Researcher: How can an antibody cover exposed aromatic rings while also accommodating the lysines and aspartates among them? That is the problem posed by this face of the bacterial cold shock-like protein CspA.

The target sequence: MNDQNADRCLGTVKWFNDGKGFGFITSDTGGEDLFAHFSAIQSNGFKSLAEGDRVSFNIVDGPKGKQASNIQKVN

The starting antibody Fv: VH: QVQLVQSGAEVKKPGASVKVSCKASGYTSGDYTFHWVRQAPGQGLEWMGRIFPKYGETKYAPRLQDRVTMTRDTSTSTVYMELSSLRSEDTAVYYCARDSLLEEDENYWGQGTTVTVSS VL: DVVMTQSPLSLPVTLGQPASISCKSSQSLDHPDGFILLNWFQQRPGQSPRRLIYEMSNRDSGVPDRFSGSGSGTDFTLKISRVEAEDVGVYYCMQEQRDPNTFGQGTRLEIK

Structure prediction before any mutation:
């Protein structure tokens, strides 16, 4: 079984600061905003997000609270 | 442990260009942002821009964007700042600084490079 | 550009006494998620700058706990609880919330 698919969430990028490489995602299921670090973004190029981007992700615990991992842009 | 070693002092004439280097010990691309900051004699600090060496992505201060270019050479762990069309007011100490995107409490500065622009 | 204004510009302090440096931004640095990208730097005479505080209130590695940062909105403060001789230098605030990054004009701390 692919645990990654069973735990995937959808959300919207609330904001992202390109200079510091982090921002926050609002989950479709509500709750507190999720910290998003550029290193968690699945991309072949410069890893950045834009406000309003739709994303899928897993939720994990991190040093700044709940955060998104394995972040992928979706259509 | 981490050292940023900059190139030596430069004396230039107005209208010339200068290219300052900053070599990081133990540097690997992708996890760091390098900033360039200058300080005119007796003055405060002015942010010039940043580069993400892994991708070569840059952002420049709007006041300098027509004259500044930042580049890198990942094979030598070195970033560069080039400032063209020099004027006397560009006389300053030029610093490189490195932030870690993974270790937020890490911030390192080079020793500074004095650039003097005189006729 | 966000203009950062420090006060005082010159701060003579008696050794062992507290010091407080103000930094005001021309625009709010508040963020809905509580992150404020406001830094404090120290530059000792003849040396390169050293970051003391990042994200408004977090001390960098190796920075003594007598240094603290606080504030919100447009008003920020660096405090030194007991000034030591090694604290002589110029202190700068710097914001990274909005491009371009901008520094305050500096506060010169000296022992009287």
């Amino acid at each position: 079984m692919n645990d990654q698919n069973a735990d995937r969430c959808l959300g919207t990028v609330k904001w992202f600061n390109d200079g510091k490489g982090f921002g926050f995602i609002t989950s479709d299921t509500g709750g507190e905003d999720l910290f998003a670090h550029f290193s968690a973004i699945q991309s072949n190029g410069f890893k950045s997000l834009a406000e309003g981007d739709r994303v899928s992700f897993n939720i994990v615990d991190g040093p700044k609270g709940k955060q998104a991992s394995n972040i992928q842009k979706v259509n | 442990q981490v050292q940023l070693v900059q190139s030596g002092a430069e004396v230039k004439k107005p209208g010339a260009s200068v290219k300052v280097s900053c070599k990081a010990s133990g540097y690997t691309s992708g996890d760091y942002t390098f900033h360039w900051v200058r300080q005119a004699p007796g003055q405060g600090l002015e942010w010039m821009g940043r580069i993400f060496p892994k991708y070569g992505e840059t952002k420049y201060a709007p006041r300098l964007q027509d004259r500044v270019t930042m580049t890198r050479d990942t094979s030598t762990s070195t970033v560069y700042m080039e400032l063209s069309s020099l004027r006397s007011e560009d006389t300053a100490v030029y610093y490189c600084a490195r932030d870690s995107l993974l270790e937020e409490d890490e911030n390192y500065w080079g020793q500074g490079t004095t650039v003097t622009v005189s006729s | 550009d966000v203009v950062m204004t420090q006060s005082p510009l010159s701060l003579p302090v008696t050794l062992g006494q507290p010091a407080s440096i103000s930094c005001k931004s021309s625009q709010s640095l508040d963020h809905p998620d509580g992150f404020i990208l406001l830094n404090w730097f120290q530059q000792r005479p003849g040396q390169s700058p050293r970051r003391l505080i990042y994200e408004m209130s977090n001390r960098d590695s190796g920075v003594p706990d007598r240094f603290s940062g606080s504030g919100s909105g447009t008003d920020f403060t660096l405090k030194i609880s007991r000034v030591e001789a090694e604290d002589v230098g110029v202190y700068y605030c710097m914001q990274e919330q909005r491009d371009p990054n901008t520094f305050g004009q500096g506060t010169r701390l000296e022992i009287k």

Modeller: Every structure here is predicted, and each verdict on binding is computed from those structures rather than measured. Binder residues are labelled heavy or light and numbered sequentially along each chain.

Researcher: How does light E96T alter the interaction with the target?

Modeller: The predicted interaction is greatly diminished, so the starting design remains our template. Light E96 forms a salt bridge with target K20 and a backbone hydrogen bond with target N17. Threonine yields no reliable pose, plausibly because it cannot balance the lysine's charge.

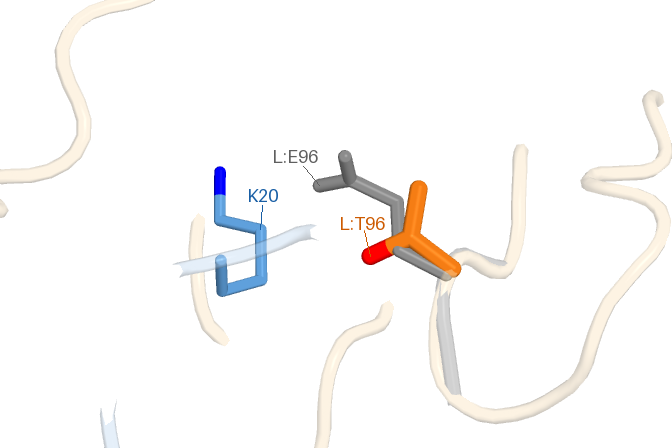
Light E96T is laid onto the template's pose beside target K20, with the old side chain gray, the new orange and the target blue. Each close-up shows one of several predicted models, with close polar atoms joined by dashes; the text follows the consensus of the predictions, so the two can differ.

Researcher: With light H31Q, would the binder hold on more firmly?

Modeller: No, it is predicted to hold about as firmly, and the template stays. Glutamine still rests against target W15 but lacks histidine's hydrogen bond. Light P32 gains packing and a backbone hydrogen bond there, perhaps compensating, while light F35 leaves target K64.

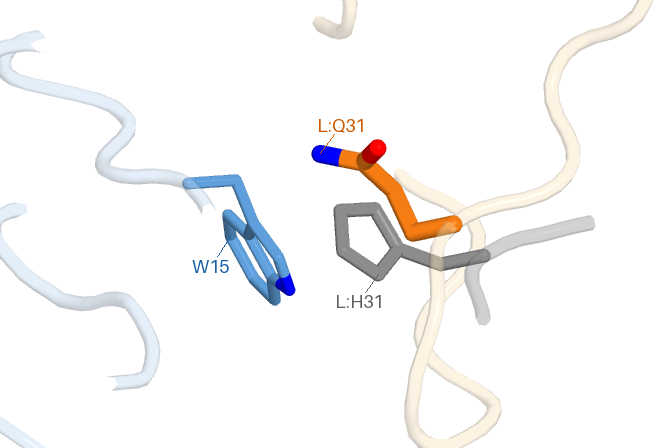
Light H31Q is shown beside target W15.

Researcher: Could heavy F52I with light D33E/E96H boost binding?

Modeller: No, predicted binding falls. In the template, heavy F52 touches target F46, while light D33 and E96 pair with target K14 and K20 respectively. The variant cannot be placed confidently. Losing light E96 is a suspect, but the mutations cannot be separated.

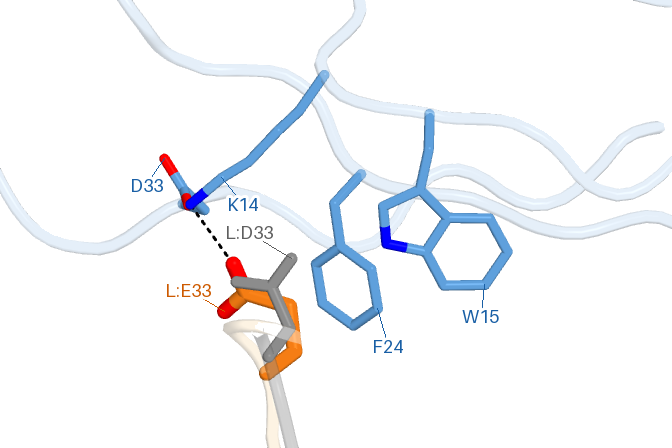
Light D33E is shown with target K14, W15, F24 and D33.

Researcher: Does heavy D99I make the binder stickier?

Modeller: No, far less sticky in the prediction. Heavy D99 also forms a salt bridge with target K20, and isoleucine leaves no dependable pose. Together with light E96T, this suggests that the lysine needs both acidic partners.

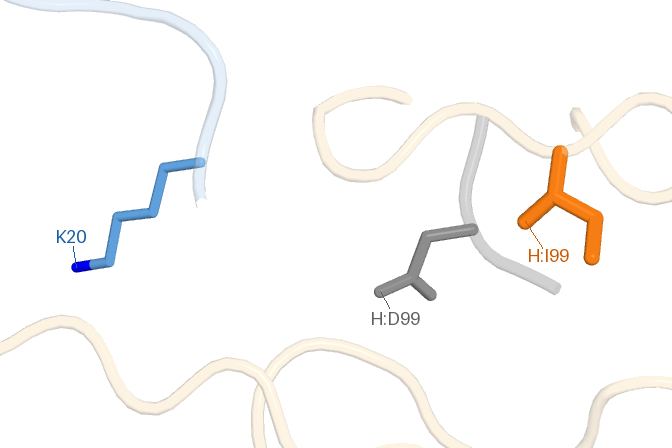
Heavy D99I is shown beside target K20.

Researcher: Does heavy L101F with light D33Y/L37Y do anything to binding?

Modeller: Yes, it weakens predicted binding. Heavy L101 lies against target K20 and F38, light L37 against target N17 and K20, and light D33 pairs with target K14. The larger rings may crowd the site, and a charge is lost, but the new pose is too uncertain to assign blame.

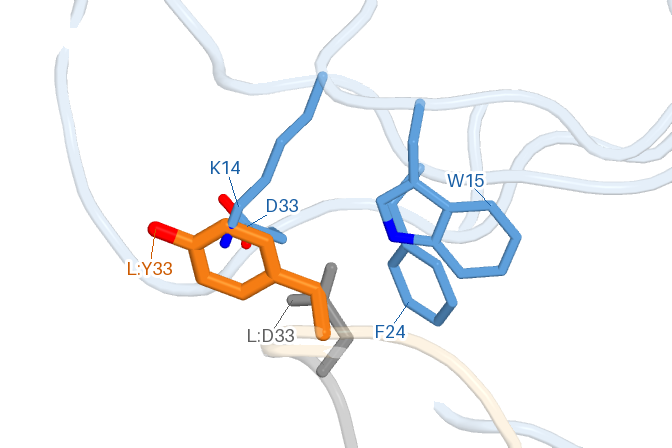
Light D33Y is laid onto the template's pose near target K14, W15, F24 and D33.

Researcher: Light P32D: good idea or bad idea for binding?

Modeller: Neither, really. Predicted binding holds steady, and the template is unchanged. Proline only grazes target K14, whereas aspartate packs against it and forms a salt bridge. Light F35 loses contact with target K64, which, along with the cost of stripping water from charges, may cancel the gain.

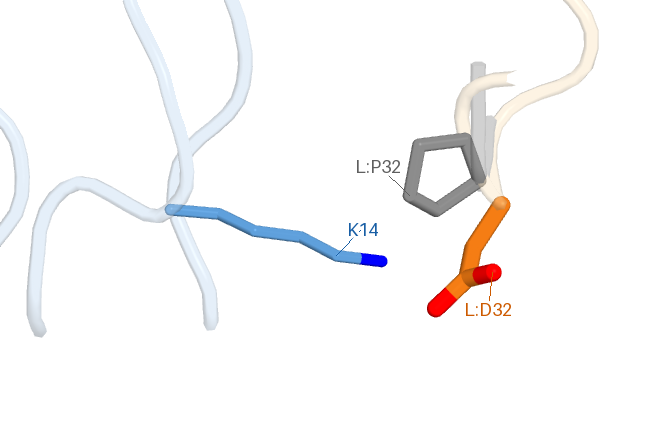
Light P32D is shown beside target K14.

Researcher: How does heavy E57V alter the interaction?

Modeller: The predicted interaction is enhanced, and this variant becomes the template. Both side chains touch target F46, but valine probably suits that nonpolar ring better than a charged glutamate does.

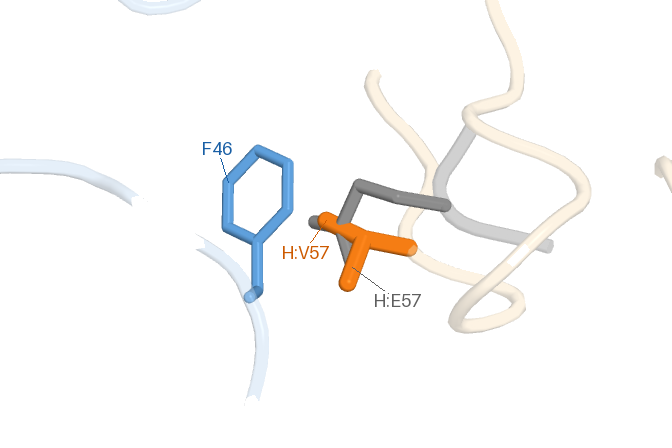
Heavy E57V is shown beside target F46.

Researcher: Would heavy F52N with light H31D/F35I give a firmer hold?

Modeller: Yes, the modelled hold is firmer, and all three are carried forward. Heavy N52 keeps target F46 but leaves target G19, whose backbone now hydrogen-bonds to heavy T33. Light D31 adds a salt bridge to target K14 and a hydrogen bond to target W15. Light I35 still covers target F22 and F24, trading target W15 and K64 for target F35. Some contacts disappear, including heavy L101's backbone hydrogen bond to target H37, and no single mutation can take the credit.

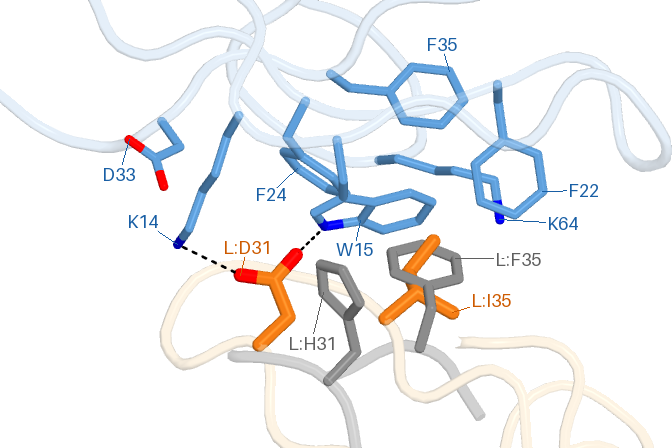
Light H31D/F35I is shown with target K14, W15, F22, F24, D33, F35 and K64.

Researcher: Could heavy R50F boost binding?

Modeller: No, it is expected to reduce it. Arginine touches target G19 and forms a salt bridge with target D18. Phenylalanine reaches both but offers the aspartate no countercharge, which probably explains the loss.

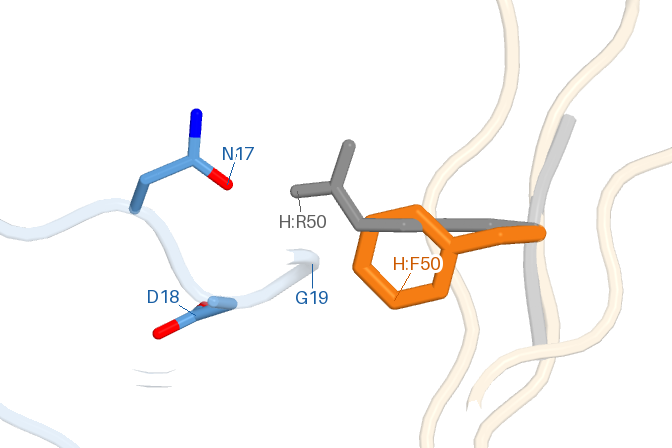
Heavy R50F is shown with target N17, D18 and G19.

Researcher: Is the binder stickier with heavy V57L?

Modeller: No, it is predicted to be less sticky. Leucine still meets target F46, but heavy N52 loses that ring and light D31 loses its salt bridge to target K14. The longer side chain may shift the fit.

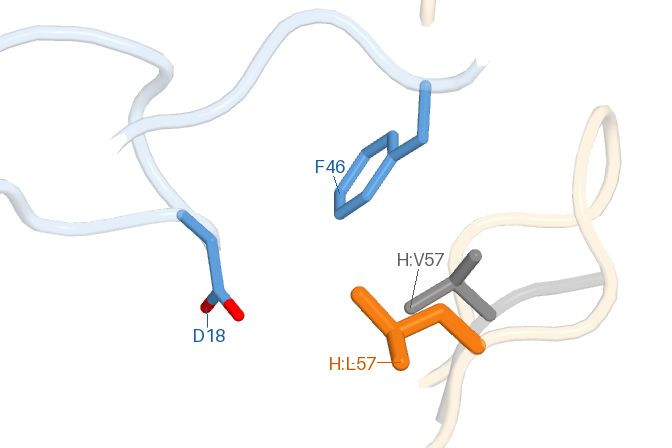
Heavy V57L is shown with target D18 and F46.

Researcher: Does heavy R50D with light D33H/E55R affect binding at all?

Modeller: Yes, computed binding is far weaker, with no trustworthy pose. Heavy R50 pairs with target D18 and light E55 with target K64, so both charge reversals could turn attraction into repulsion. Histidine removes an acid close to target D33, but its own effect is unknown.

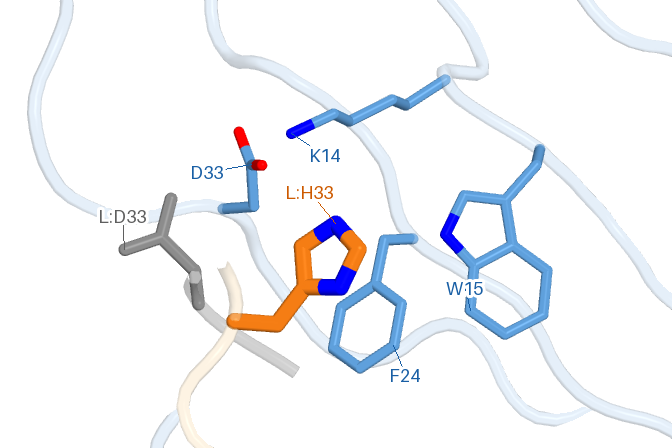
Light D33H is shown with target K14, W15, F24 and D33.

Researcher: Heavy T33I/P53F with light D31Q: good or bad for binding?

Modeller: Bad, by the prediction: binding drops. Heavy I33 loses threonine's hydrogen bond to the target G19 backbone. Light Q31 still touches target W15 but loses aspartate's hydrogen bond and salt bridge. Heavy position 53 has no steady contact either way. Heavy D99 also parts from target K20, so several losses could contribute.

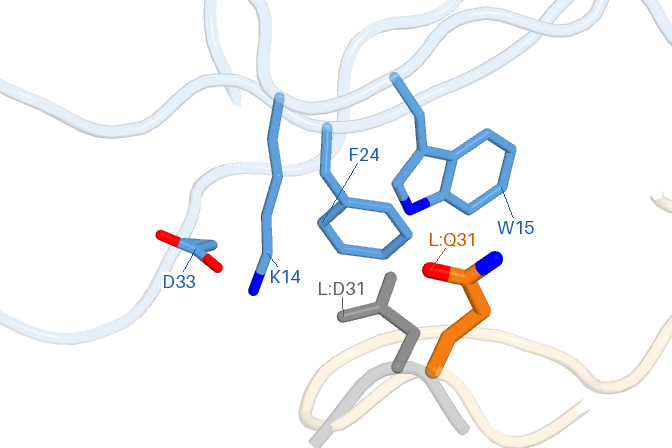
Light D31Q is shown with target K14, W15, F24 and D33.

Researcher: What does light P32G do to the interaction?

Modeller: It enhances the modelled interaction and joins the template. Glycine, like proline, only brushes target K14, but its neighbours rearrange. Light D31 exchanges its salt bridge and its hydrogen bond to target W15 for a backbone hydrogen bond to target K14. Light D33 now hydrogen-bonds to target W15 and stops pressing against target D33. Glycine's flexibility may let the loop settle better.

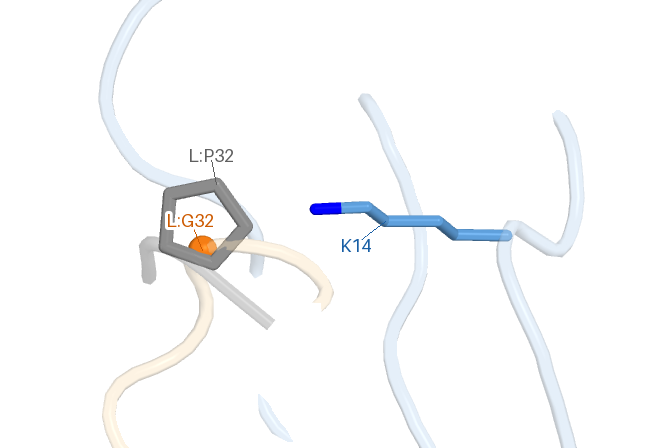
Light P32G is shown beside target K14.

Researcher: Would the binder hold more firmly with light E55A?

Modeller: No, it is predicted to hold far less firmly, and no convincing pose emerges. In this template light E55 only skims target F22 and K64, so its contacts do not explain so large a loss. Its charge may matter, given its salt bridge to that lysine in the previous template.

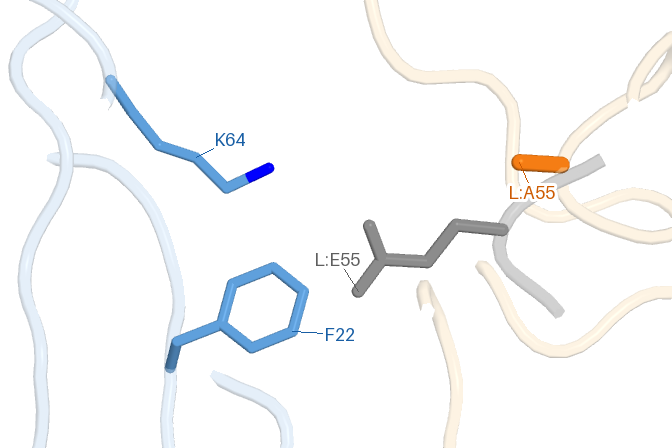
Light E55A is shown with target F22 and K64.

Researcher: Could heavy L101W strengthen binding?

Modeller: No, computed binding declines. Tryptophan keeps leucine's contacts with target K20, G21 and F38, adds target D18, G19 and F46, and hydrogen-bonds to the target G19 backbone. Those gains do not explain the result, though the bulky ring may strain the fit.

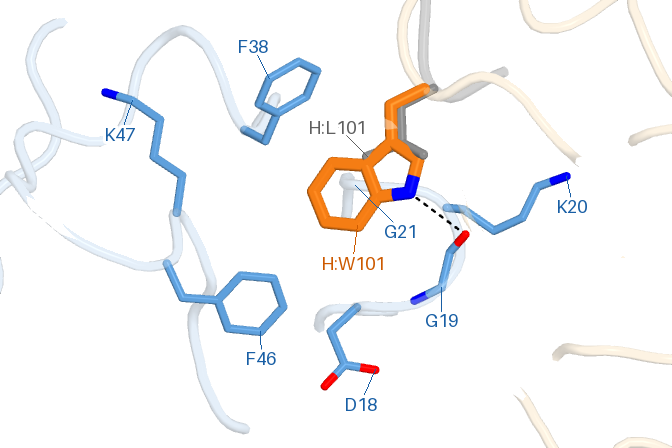
Heavy L101W is shown with target D18, G19, K20, G21, F38, F46 and K47.

Researcher: Does light D33K make it stickier?

Modeller: No, less sticky as modelled. Despite lying near target D33, the aspartate pairs with target K14, hydrogen-bonds to target W15 and touches target F24. Lysine gives these up for a salt bridge with target E32, apparently a poor exchange.

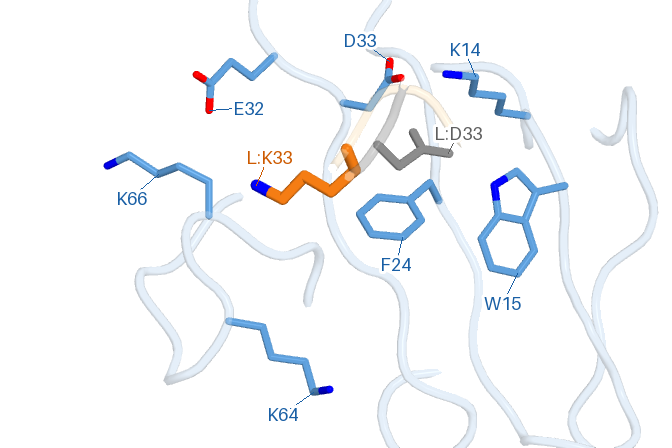
Light D33K is shown with target residues including K14, W15, F24, E32 and D33.

Researcher: Does heavy L102I do anything to binding?

Modeller: Not really. It is predicted to be neutral, so the template keeps leucine. Both side chains lie against target F38, which seems to accept either shape.

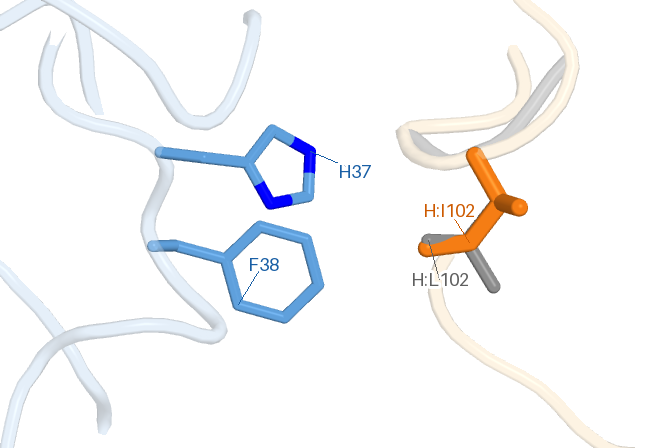
Heavy L102I is shown with target H37 and F38.

Researcher: Which design ranks best overall?

Modeller: The one carrying heavy F52N/E57V and light H31D/P32G/F35I. Its predicted binding is far better than the starting design's, with moderate confidence in the modelled interface.

Its sequence: VH: QVQLVQSGAEVKKPGASVKVSCKASGYTSGDYTFHWVRQAPGQGLEWMGRINPKYGVTKYAPRLQDRVTMTRDTSTSTVYMELSSLRSEDTAVYYCARDSLLEEDENYWGQGTTVTVSS VL: DVVMTQSPLSLPVTLGQPASISCKSSQSLDDGDGIILLNWFQQRPGQSPRRLIYEMSNRDSGVPDRFSGSGSGTDFTLKISRVEAEDVGVYYCMQEQRDPNTFGQGTRLEIK

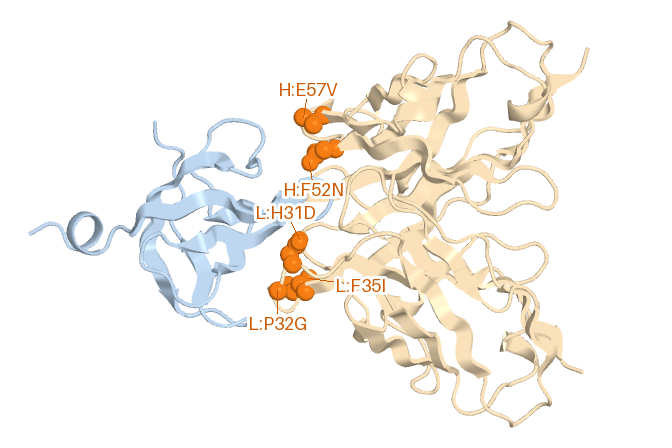
The final complex shows the target in pale blue and the binder in pale orange, with side chains that differ from the start as orange spheres.

Researcher: What does this target want from a binder?

Modeller: The predictions chiefly favor well-placed charges: acids at heavy 99 and light 96 for target K20, and at light 55 near target K64. They also favor aspartate at light 33 for target K14 and W15, and arginine at heavy 50 for target D18.

Against the aromatic rings, they favor modest nonpolar side chains: valine at heavy 57 on target F46, and leucine at heavy 101 with leucine or isoleucine at heavy 102 on target F38. Glycine suits light 32, between the aspartates facing target K14 and W15. Heavy N52, light D31 and light I35 are supported only as a group.

The predictions argue against removing or reversing those key charges and against enlarging heavy V57 or L101. An extra salt bridge or a broader contact does not by itself mean better predicted binding.